Substitutions in a minibinder against Lentisphaera pyridoxamine phosphate oxidase

The starting design was a helical minibinder of 93 residues, modelled against pyridoxamine phosphate oxidase from Lentisphaera.

Target sequence: MNIEIPSTALETAETLRDFCLLQLNEAGKKPRHPWRLATLALCDQNGSPLCMKIVLRDFHKGTLTFFTDQRSAKIQSLEAKPEVSLCFYNADLGLQFTALCSVSIHHQDLICQAYWKKLSESSKTCYAASPSPGAALKQPFSFSNQDSCELPYDNFAVIKCAIRKIDILCLNPKGNIRAMGDFVKPSSITWAAP

Starting binder sequence: SSEIEKILEKAKEASKRGDAEEIKRLLKEARRIMKERQINDDQSREQLIQILKYAVKVFTNDKKIKSLLIDAAMDVNQKEVEKALERIKKVTQ

Computed backbone of the complex, before any changes:
Amino acid sequence: MNIEIPSTALETAETLRDFCLLQLNEAGKKPRHPWRLATLALCDQNGSPLCMKIVLRDFHKGTLTFFTDQRSAKIQSLEAKPEVSLCFYNADLGLQFTALCSVSIHHQDLICQAYWKKLSESSKTCYAASPSPGAALKQPFSFSNQDSCELPYDNFAVIKCAIRKIDILCLNPKGNIRAMGDFVKPSSITWAAP
Amino acid sequence: SSEIEKILEKAKEASKRGDAEEIKRLLKEARRIMKERQINDDQSREQLIQILKYAVKVFTNDKKIKSLLIDAAMDVNQKEVEKALERIKKVTQ
């Protein structure tokens, strides 16, 4: 078993980028992939930083797809400023991939319908919960006290994050490696000081 | 493109009338233009998604056509225009 970044992936900044894109593609398909769980950073309406974990659902042609509850506070922030930073880290490889992304939100449109159609019934129940995410409670939420929403689809939202810029850091005791670039046309990537 | 934008405006009007035959004609025309010119720019893809939105409104009660149109919109959103055009072909047959 090889737990290292392949030497062929390190030949150029472009091969390192392509290796990372393959990892993202795998993470979109494989629930146990280290990059399945990303760190999301954004600004709220007051300009304060927000940071959270979010689950990668799909990666295709430079666009990262996530699901969220439309009632979540992050939706209002993203409607006001549709820009995020996403960070993926694989501790076994010492590999960090950071992407600056532009955001589009899909709710009750054709794209939202297409993703909803593909969800398992158990996954859909996450959007049936009442009260809404972040609502104040006097005691911890319990399944025995859970009310179901009649229309859980109304709470389902899809976040599409189109990568604009990337920053790749490989951590190595004998010397760190970094590559940075643009992902929009014309795309580019170059080695950079770690 | 300007040609796809003209089709979009016609699709909007045909949708108001529930004109399923005109929607099919417009989808066929949009498919021909985008396939012949290999169009895959951001603006044209968004215009095609809007045409598909108007088509879904007309075919709300046709489960098979609605599913094809929704799947085509997903393909367009993922920049898989040729796949989307294959689904549109099935709608217009």

The binder's third and fourth helices lay against a helical stretch of the target. Binder residues K53, V56 and A73 gathered around target L110, while binder I70 rested on target Q113 and A114, and binder M74 on target A114, Y115 and K118. Target K117 formed a hydrogen bond with binder S67 and a salt bridge with binder D71. Further along, binder N77 touched target I111 and hydrogen-bonded to target K160, and binder Q78, K79 and E80 made mostly polar contacts with target D58, H60 and K61.

All structures were predicted, and every binding outcome was computed from them rather than measured. Each candidate carried substitutions in the binder and was compared with the working design, the best one up to that point.

1. From what the model said, D71W likely diminished binding greatly. The aspartate in helix 4 had formed a salt bridge with target K117, and with tryptophan there the binder could not be placed reliably. Loss of the negative charge, the bulk of the indole ring, or both may have been responsible. The starting design remained the working design.

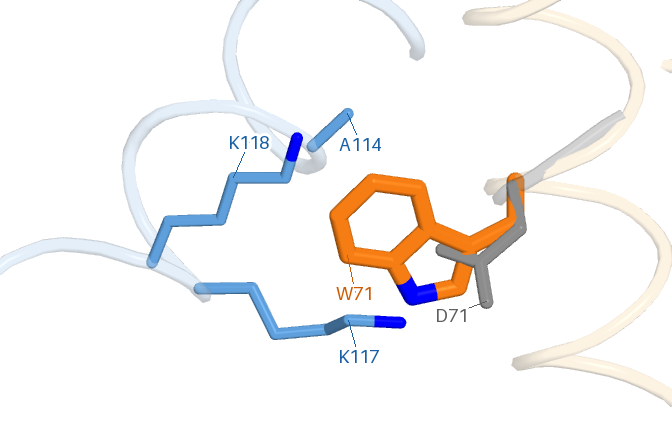
D71W overlaid on the earlier pose, with the old side chain in gray, the new one in orange and target A114, K117 and K118 in blue. Here and below, any dashes link polar atoms that lie close in one sampled model; the text counts only contacts that most of the models share.

2. Scoring M74W suggested much poorer binding to the target. The methionine, also in helix 4, had lain against target A114, Y115 and K118, whereas the candidate yielded no dependable complex. A large, rigid ring plausibly could not follow a surface that had accommodated a slender, flexible chain. Methionine was retained.

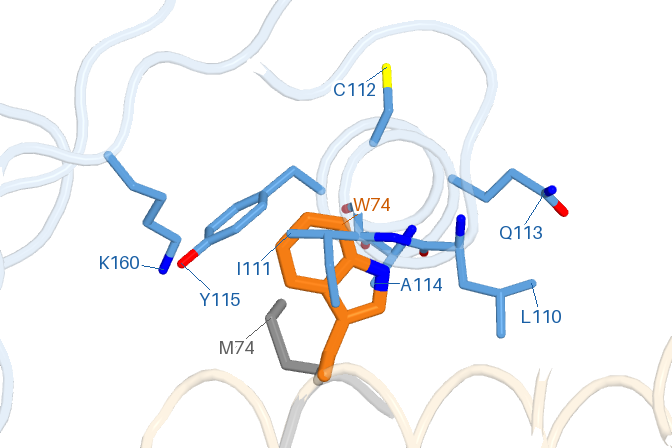
M74W overlaid on the earlier pose, near target I111, A114, Y115 and K160.

3. Once S67D was introduced, the binder became a much tighter binder in the prediction. The hydrogen bond from this helix 4 position to target K117 gave way to a salt bridge. A carboxylate probably complemented the positively charged lysine better than a neutral hydroxyl had, reinforcing binder D71 one helical turn away. This candidate became the working design.

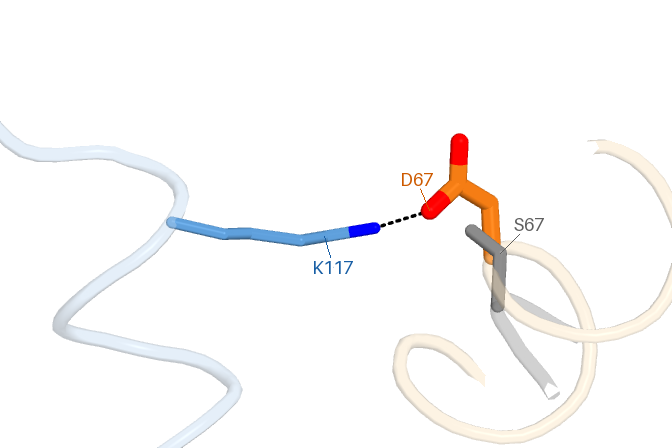
S67D beside target K117.

4. According to the model, M74L likely weakened binding severely. In the working design the methionine contacted target A114 and Y115, but with leucine the binder's placement was uncertain. Leucine is also hydrophobic, so its shorter, branched shape may have fitted less well in this particular sequence background. The candidate was set aside.

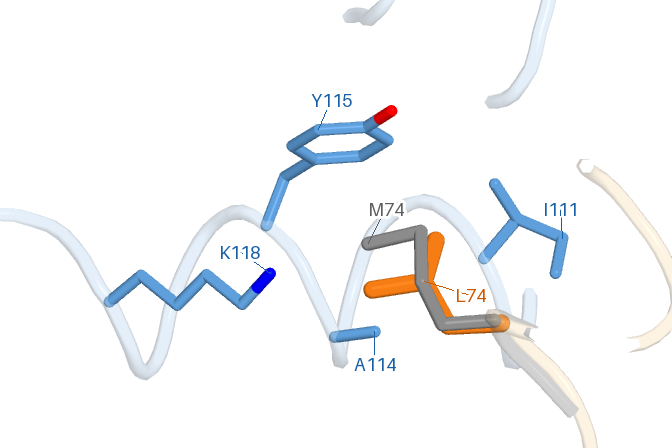
M74L superimposed on the earlier pose, with target I111, A114, Y115 and K118.

5. Scoring D71W, this time with D67 present, suggested far poorer binding. The substitution again removed the carboxylate that had paired with target K117, and again no reliable complex emerged. The nearby acid at binder position 67 apparently could not compensate for tryptophan at position 71, and D71 stayed.

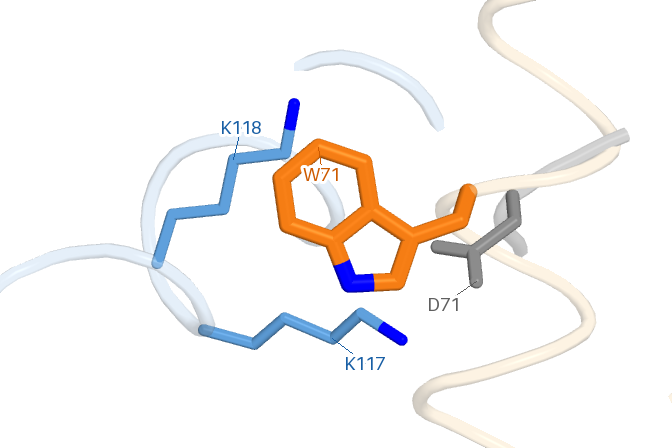
D71W superimposed on the earlier pose, with target K117 and K118.

6. With V56I introduced, the binder was predicted to bind far more weakly. The valine in helix 3 had been in contact with target L110, and the isoleucine candidate had no well-defined position on the target. Isoleucine is larger by only a methylene group, so the packing around L110 may have left little spare room. Valine was kept.

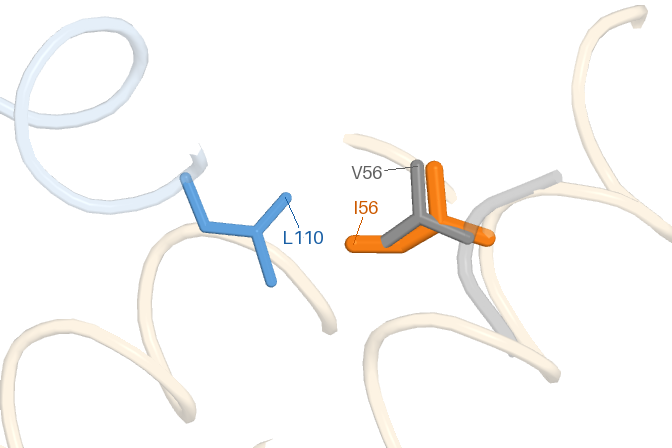
V56I beside target L110.

7. From what the model said, T60K+M74L likely enhanced binding. Binder position 60, in a loop, had no persistent contact with the target as either threonine or lysine. L74 lay against target A114 and Y115 as methionine had, and binder Q78 gained a hydrogen bond to target Y115. Since M74L alone had fared badly in candidate 4, T60K made the difference when leucine was present, although its contacts did not reveal how. T60K was not tried alone, so whether leucine added anything remained open. Both substitutions were carried forward.

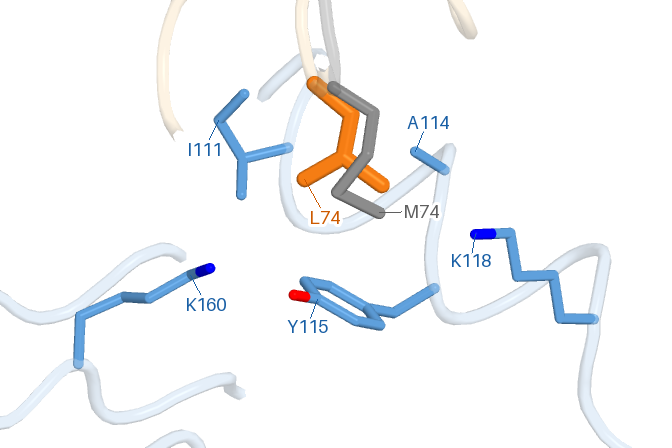
M74L with target I111, A114, Y115, K118 and K160.

8. Scoring I70Q pointed to much poorer binding to the target. The isoleucine in helix 4 had spread across target Q113, A114 and K117, and the glutamine candidate could not be positioned with confidence. A polar amide was probably a poor replacement against the alanine methyl group and the aliphatic parts of the neighbouring side chains. I70 was retained.

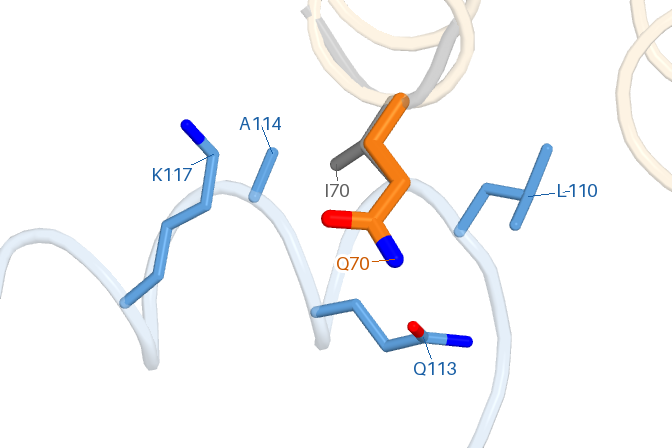
I70Q laid over the earlier pose, with target L110, Q113, A114 and K117.

9. Once D67E+L74P was introduced, the modelled binding became far weaker. By this stage binder D67 only grazed target K117, while L74 rested on target A114 and Y115. No trustworthy arrangement was found for the candidate. Glutamate preserves the charge, whereas proline lacks a backbone amide hydrogen and tends to break helices, so disruption of helix 4 seemed the likelier cause. Neither substitution was tested separately, and neither was kept.

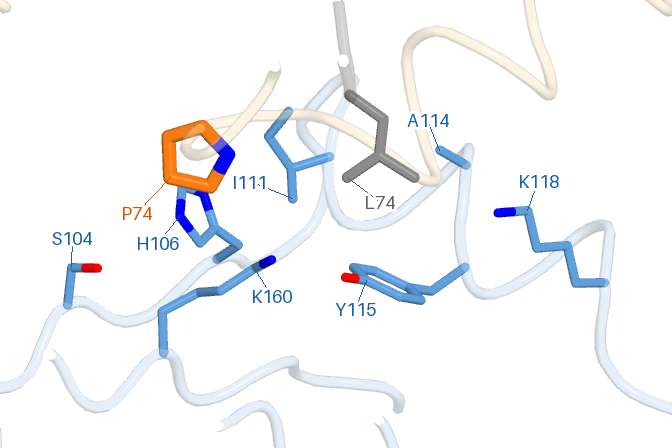
L74P laid over the earlier pose, near target I111, A114, Y115 and K118.

10. The model indicated that I70D+N77M likely diminished binding sharply. Binder I70 had covered target Q113, A114 and K117, and binder N77 had touched target I111 while hydrogen-bonding to target K160. The candidate's binding mode was unresolved. Aspartate put a charge at a nonpolar contact, and methionine removed the amide suited to K160, so either could have done the damage. The working design was unchanged.

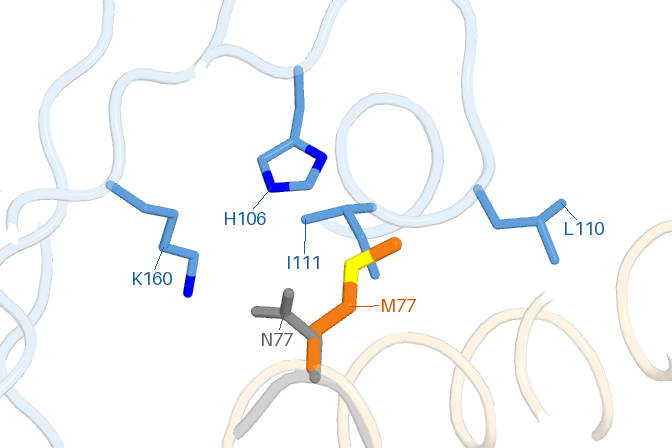
N77M overlaid on the earlier pose, with target H106, L110, I111 and K160.

11. Scoring K79A suggested far poorer binding. The backbone of this loop lysine had hydrogen-bonded to target K61, but alanine held no consistent contact. The contact of binder V56 with target L110 and the hydrogen bond from binder N77 to target K160 were lost as well. Because alanine could in principle make the same backbone bond, the lysine may have acted indirectly, by supporting the loop's shape or the binder's seating. K79 stayed.

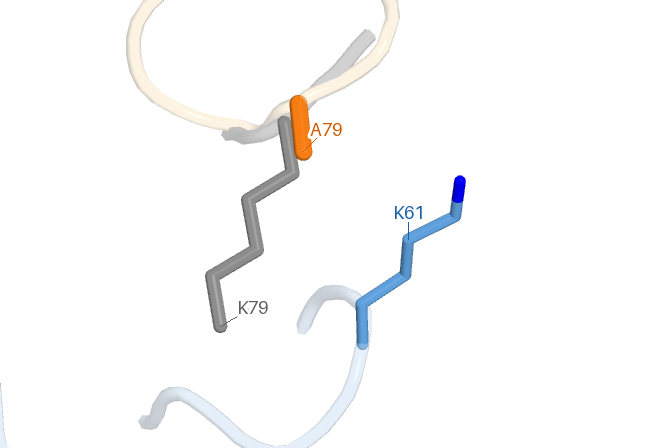
K79A beside target K61.

12. After S44A was introduced, the binder was expected to bind more tightly. Neither serine nor alanine at this helix 3 position made lasting contact with the target, so the interface did not explain the gain. Alanine favors helices more than serine does and may have steadied the binder's own fold. The substitution joined S67D, T60K and M74L in the working design.

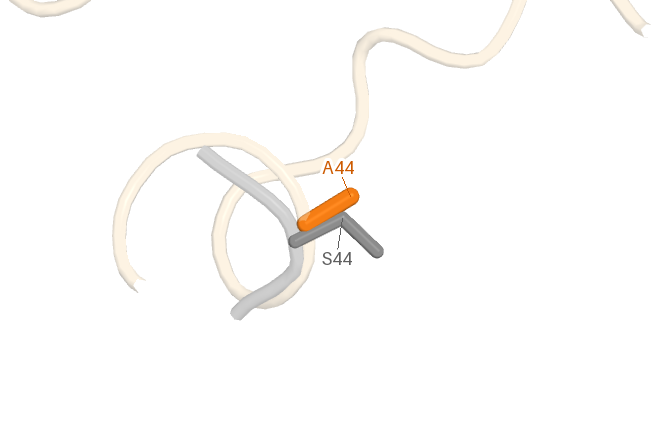
S44A, with no target residue near enough to be drawn.

13. By the model's account, L74V likely reduced binding greatly. Leucine had packed against target A114 and Y115, whereas valine only brushed target I111 and A114. The shorter side chain seemingly could not reach the tyrosine, and its branching next to the backbone is also less suited to a helix. Leucine was retained.

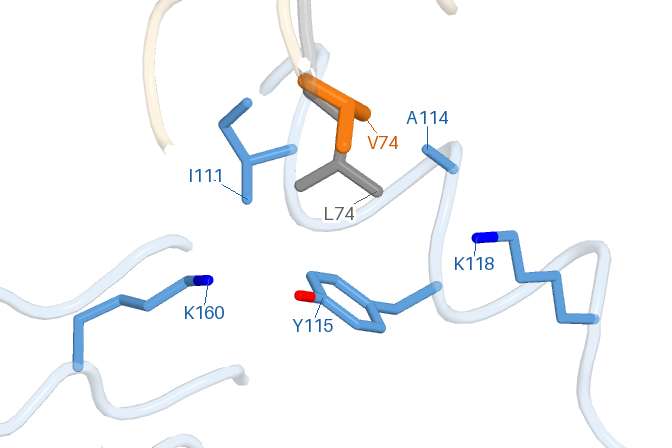
L74V with target I111, A114, Y115, K118 and K160.

14. Scoring K53F suggested poorer binding to the target. Both lysine and phenylalanine at this helix 3 position leaned on target L110, so the contacts gave no clear reason for the decline. Lysine can offer its aliphatic stem to a leucine while leaving its charged tip in water, an arrangement that a rigid aromatic ring may not have matched. K53 was kept.

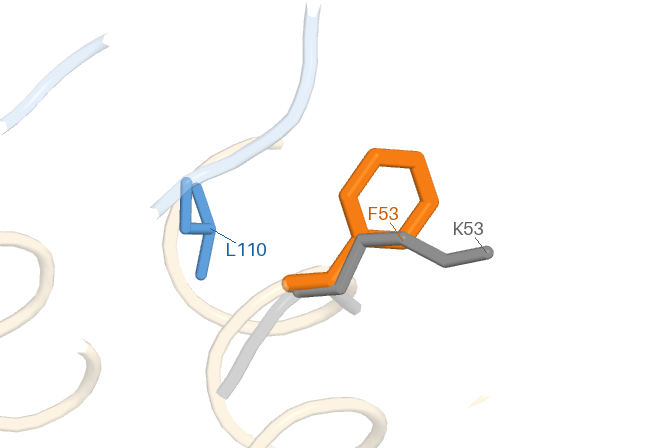
K53F beside target L110.

15. With D67R in place, the predicted binding became much weaker. The aspartate had been only in marginal contact with target K117, yet the arginine candidate gave no credible bound arrangement. A long, positively charged side chain probably repelled that lysine, in keeping with the earlier advantage of aspartate over serine. D67 remained.

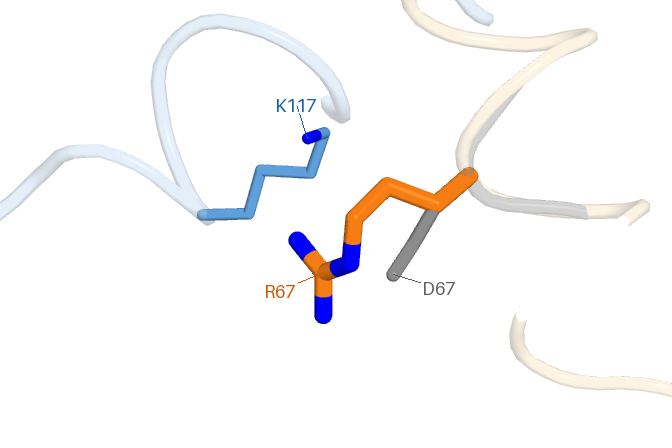
D67R superimposed on the earlier pose, with target K117.

16. From what the model said, L74K likely diminished binding by a wide margin. Leucine had covered target A114 and Y115, and with lysine the binder's location became uncertain. The substitution would have brought a positive charge onto a largely nonpolar patch close to target K118, which was probably unfavorable. It was not carried forward.

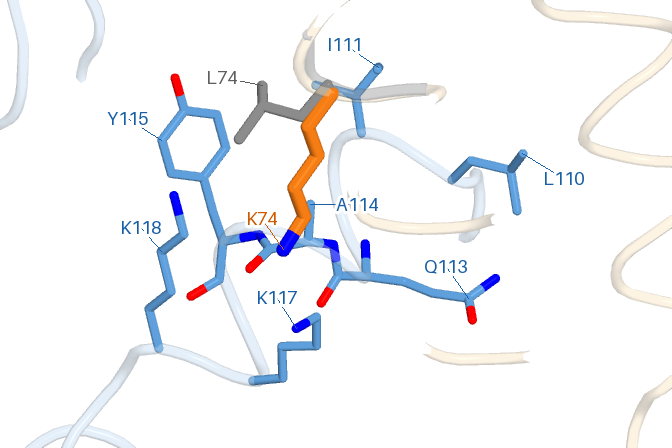
L74K laid over the earlier pose, near target A114, Y115, K117 and K118.

The best design overall was candidate 12, which carried S44A+T60K+S67D+M74L. Its predicted binding was far better than that of the starting design, and its interface was modelled with confidence.

Final binder sequence: SSEIEKILEKAKEASKRGDAEEIKRLLKEARRIMKERQINDDQAREQLIQILKYAVKVFKNDKKIKDLLIDAALDVNQKEVEKALERIKKVTQ

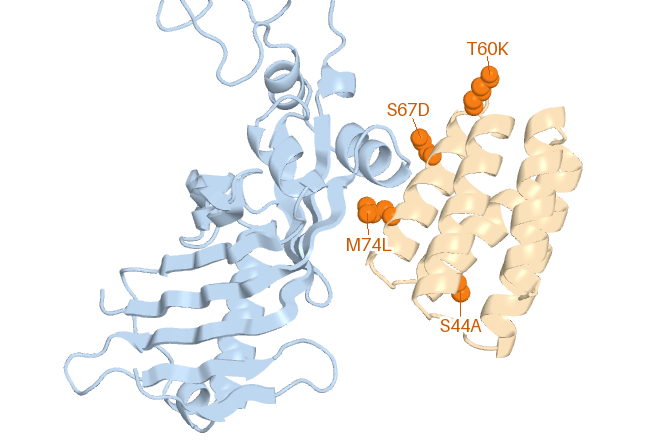
The final complex, with the target in pale blue, the binder in pale orange and the side chains that differ from the start as orange spheres.

Taken together, the predictions favored closely fitted aliphatic side chains against the target's helical stretch. Binder K53, V56 and A73 surrounded target L110, binder I70 covered target Q113, A114 and K117, and binder position 74 needed a nonpolar chain long enough to reach target Y115. Methionine served there, as did leucine when accompanied by K60. Near target K117 the predictions favored acidic residues, with binder D71 forming the salt bridge and D67 close by. Binder A44 and K60 belonged to the preferred sequence without steadily touching the target.

The favored design also kept a polar edge, in which binder N77 bonded to target K160, Q78 to target D58 and Y115, the K79 backbone to target K61, and E80 to target H60 and K61. Binder A73, Q78 and E80 were never varied, so their roles rested on modelled contacts alone. The predictions argued against phenylalanine at binder position 53, extra bulk at 56, positive charge at 67, polar side chains at 70, tryptophan at 71 and alanine at 79, and against oversized, short, charged or probably helix-breaking residues at 74.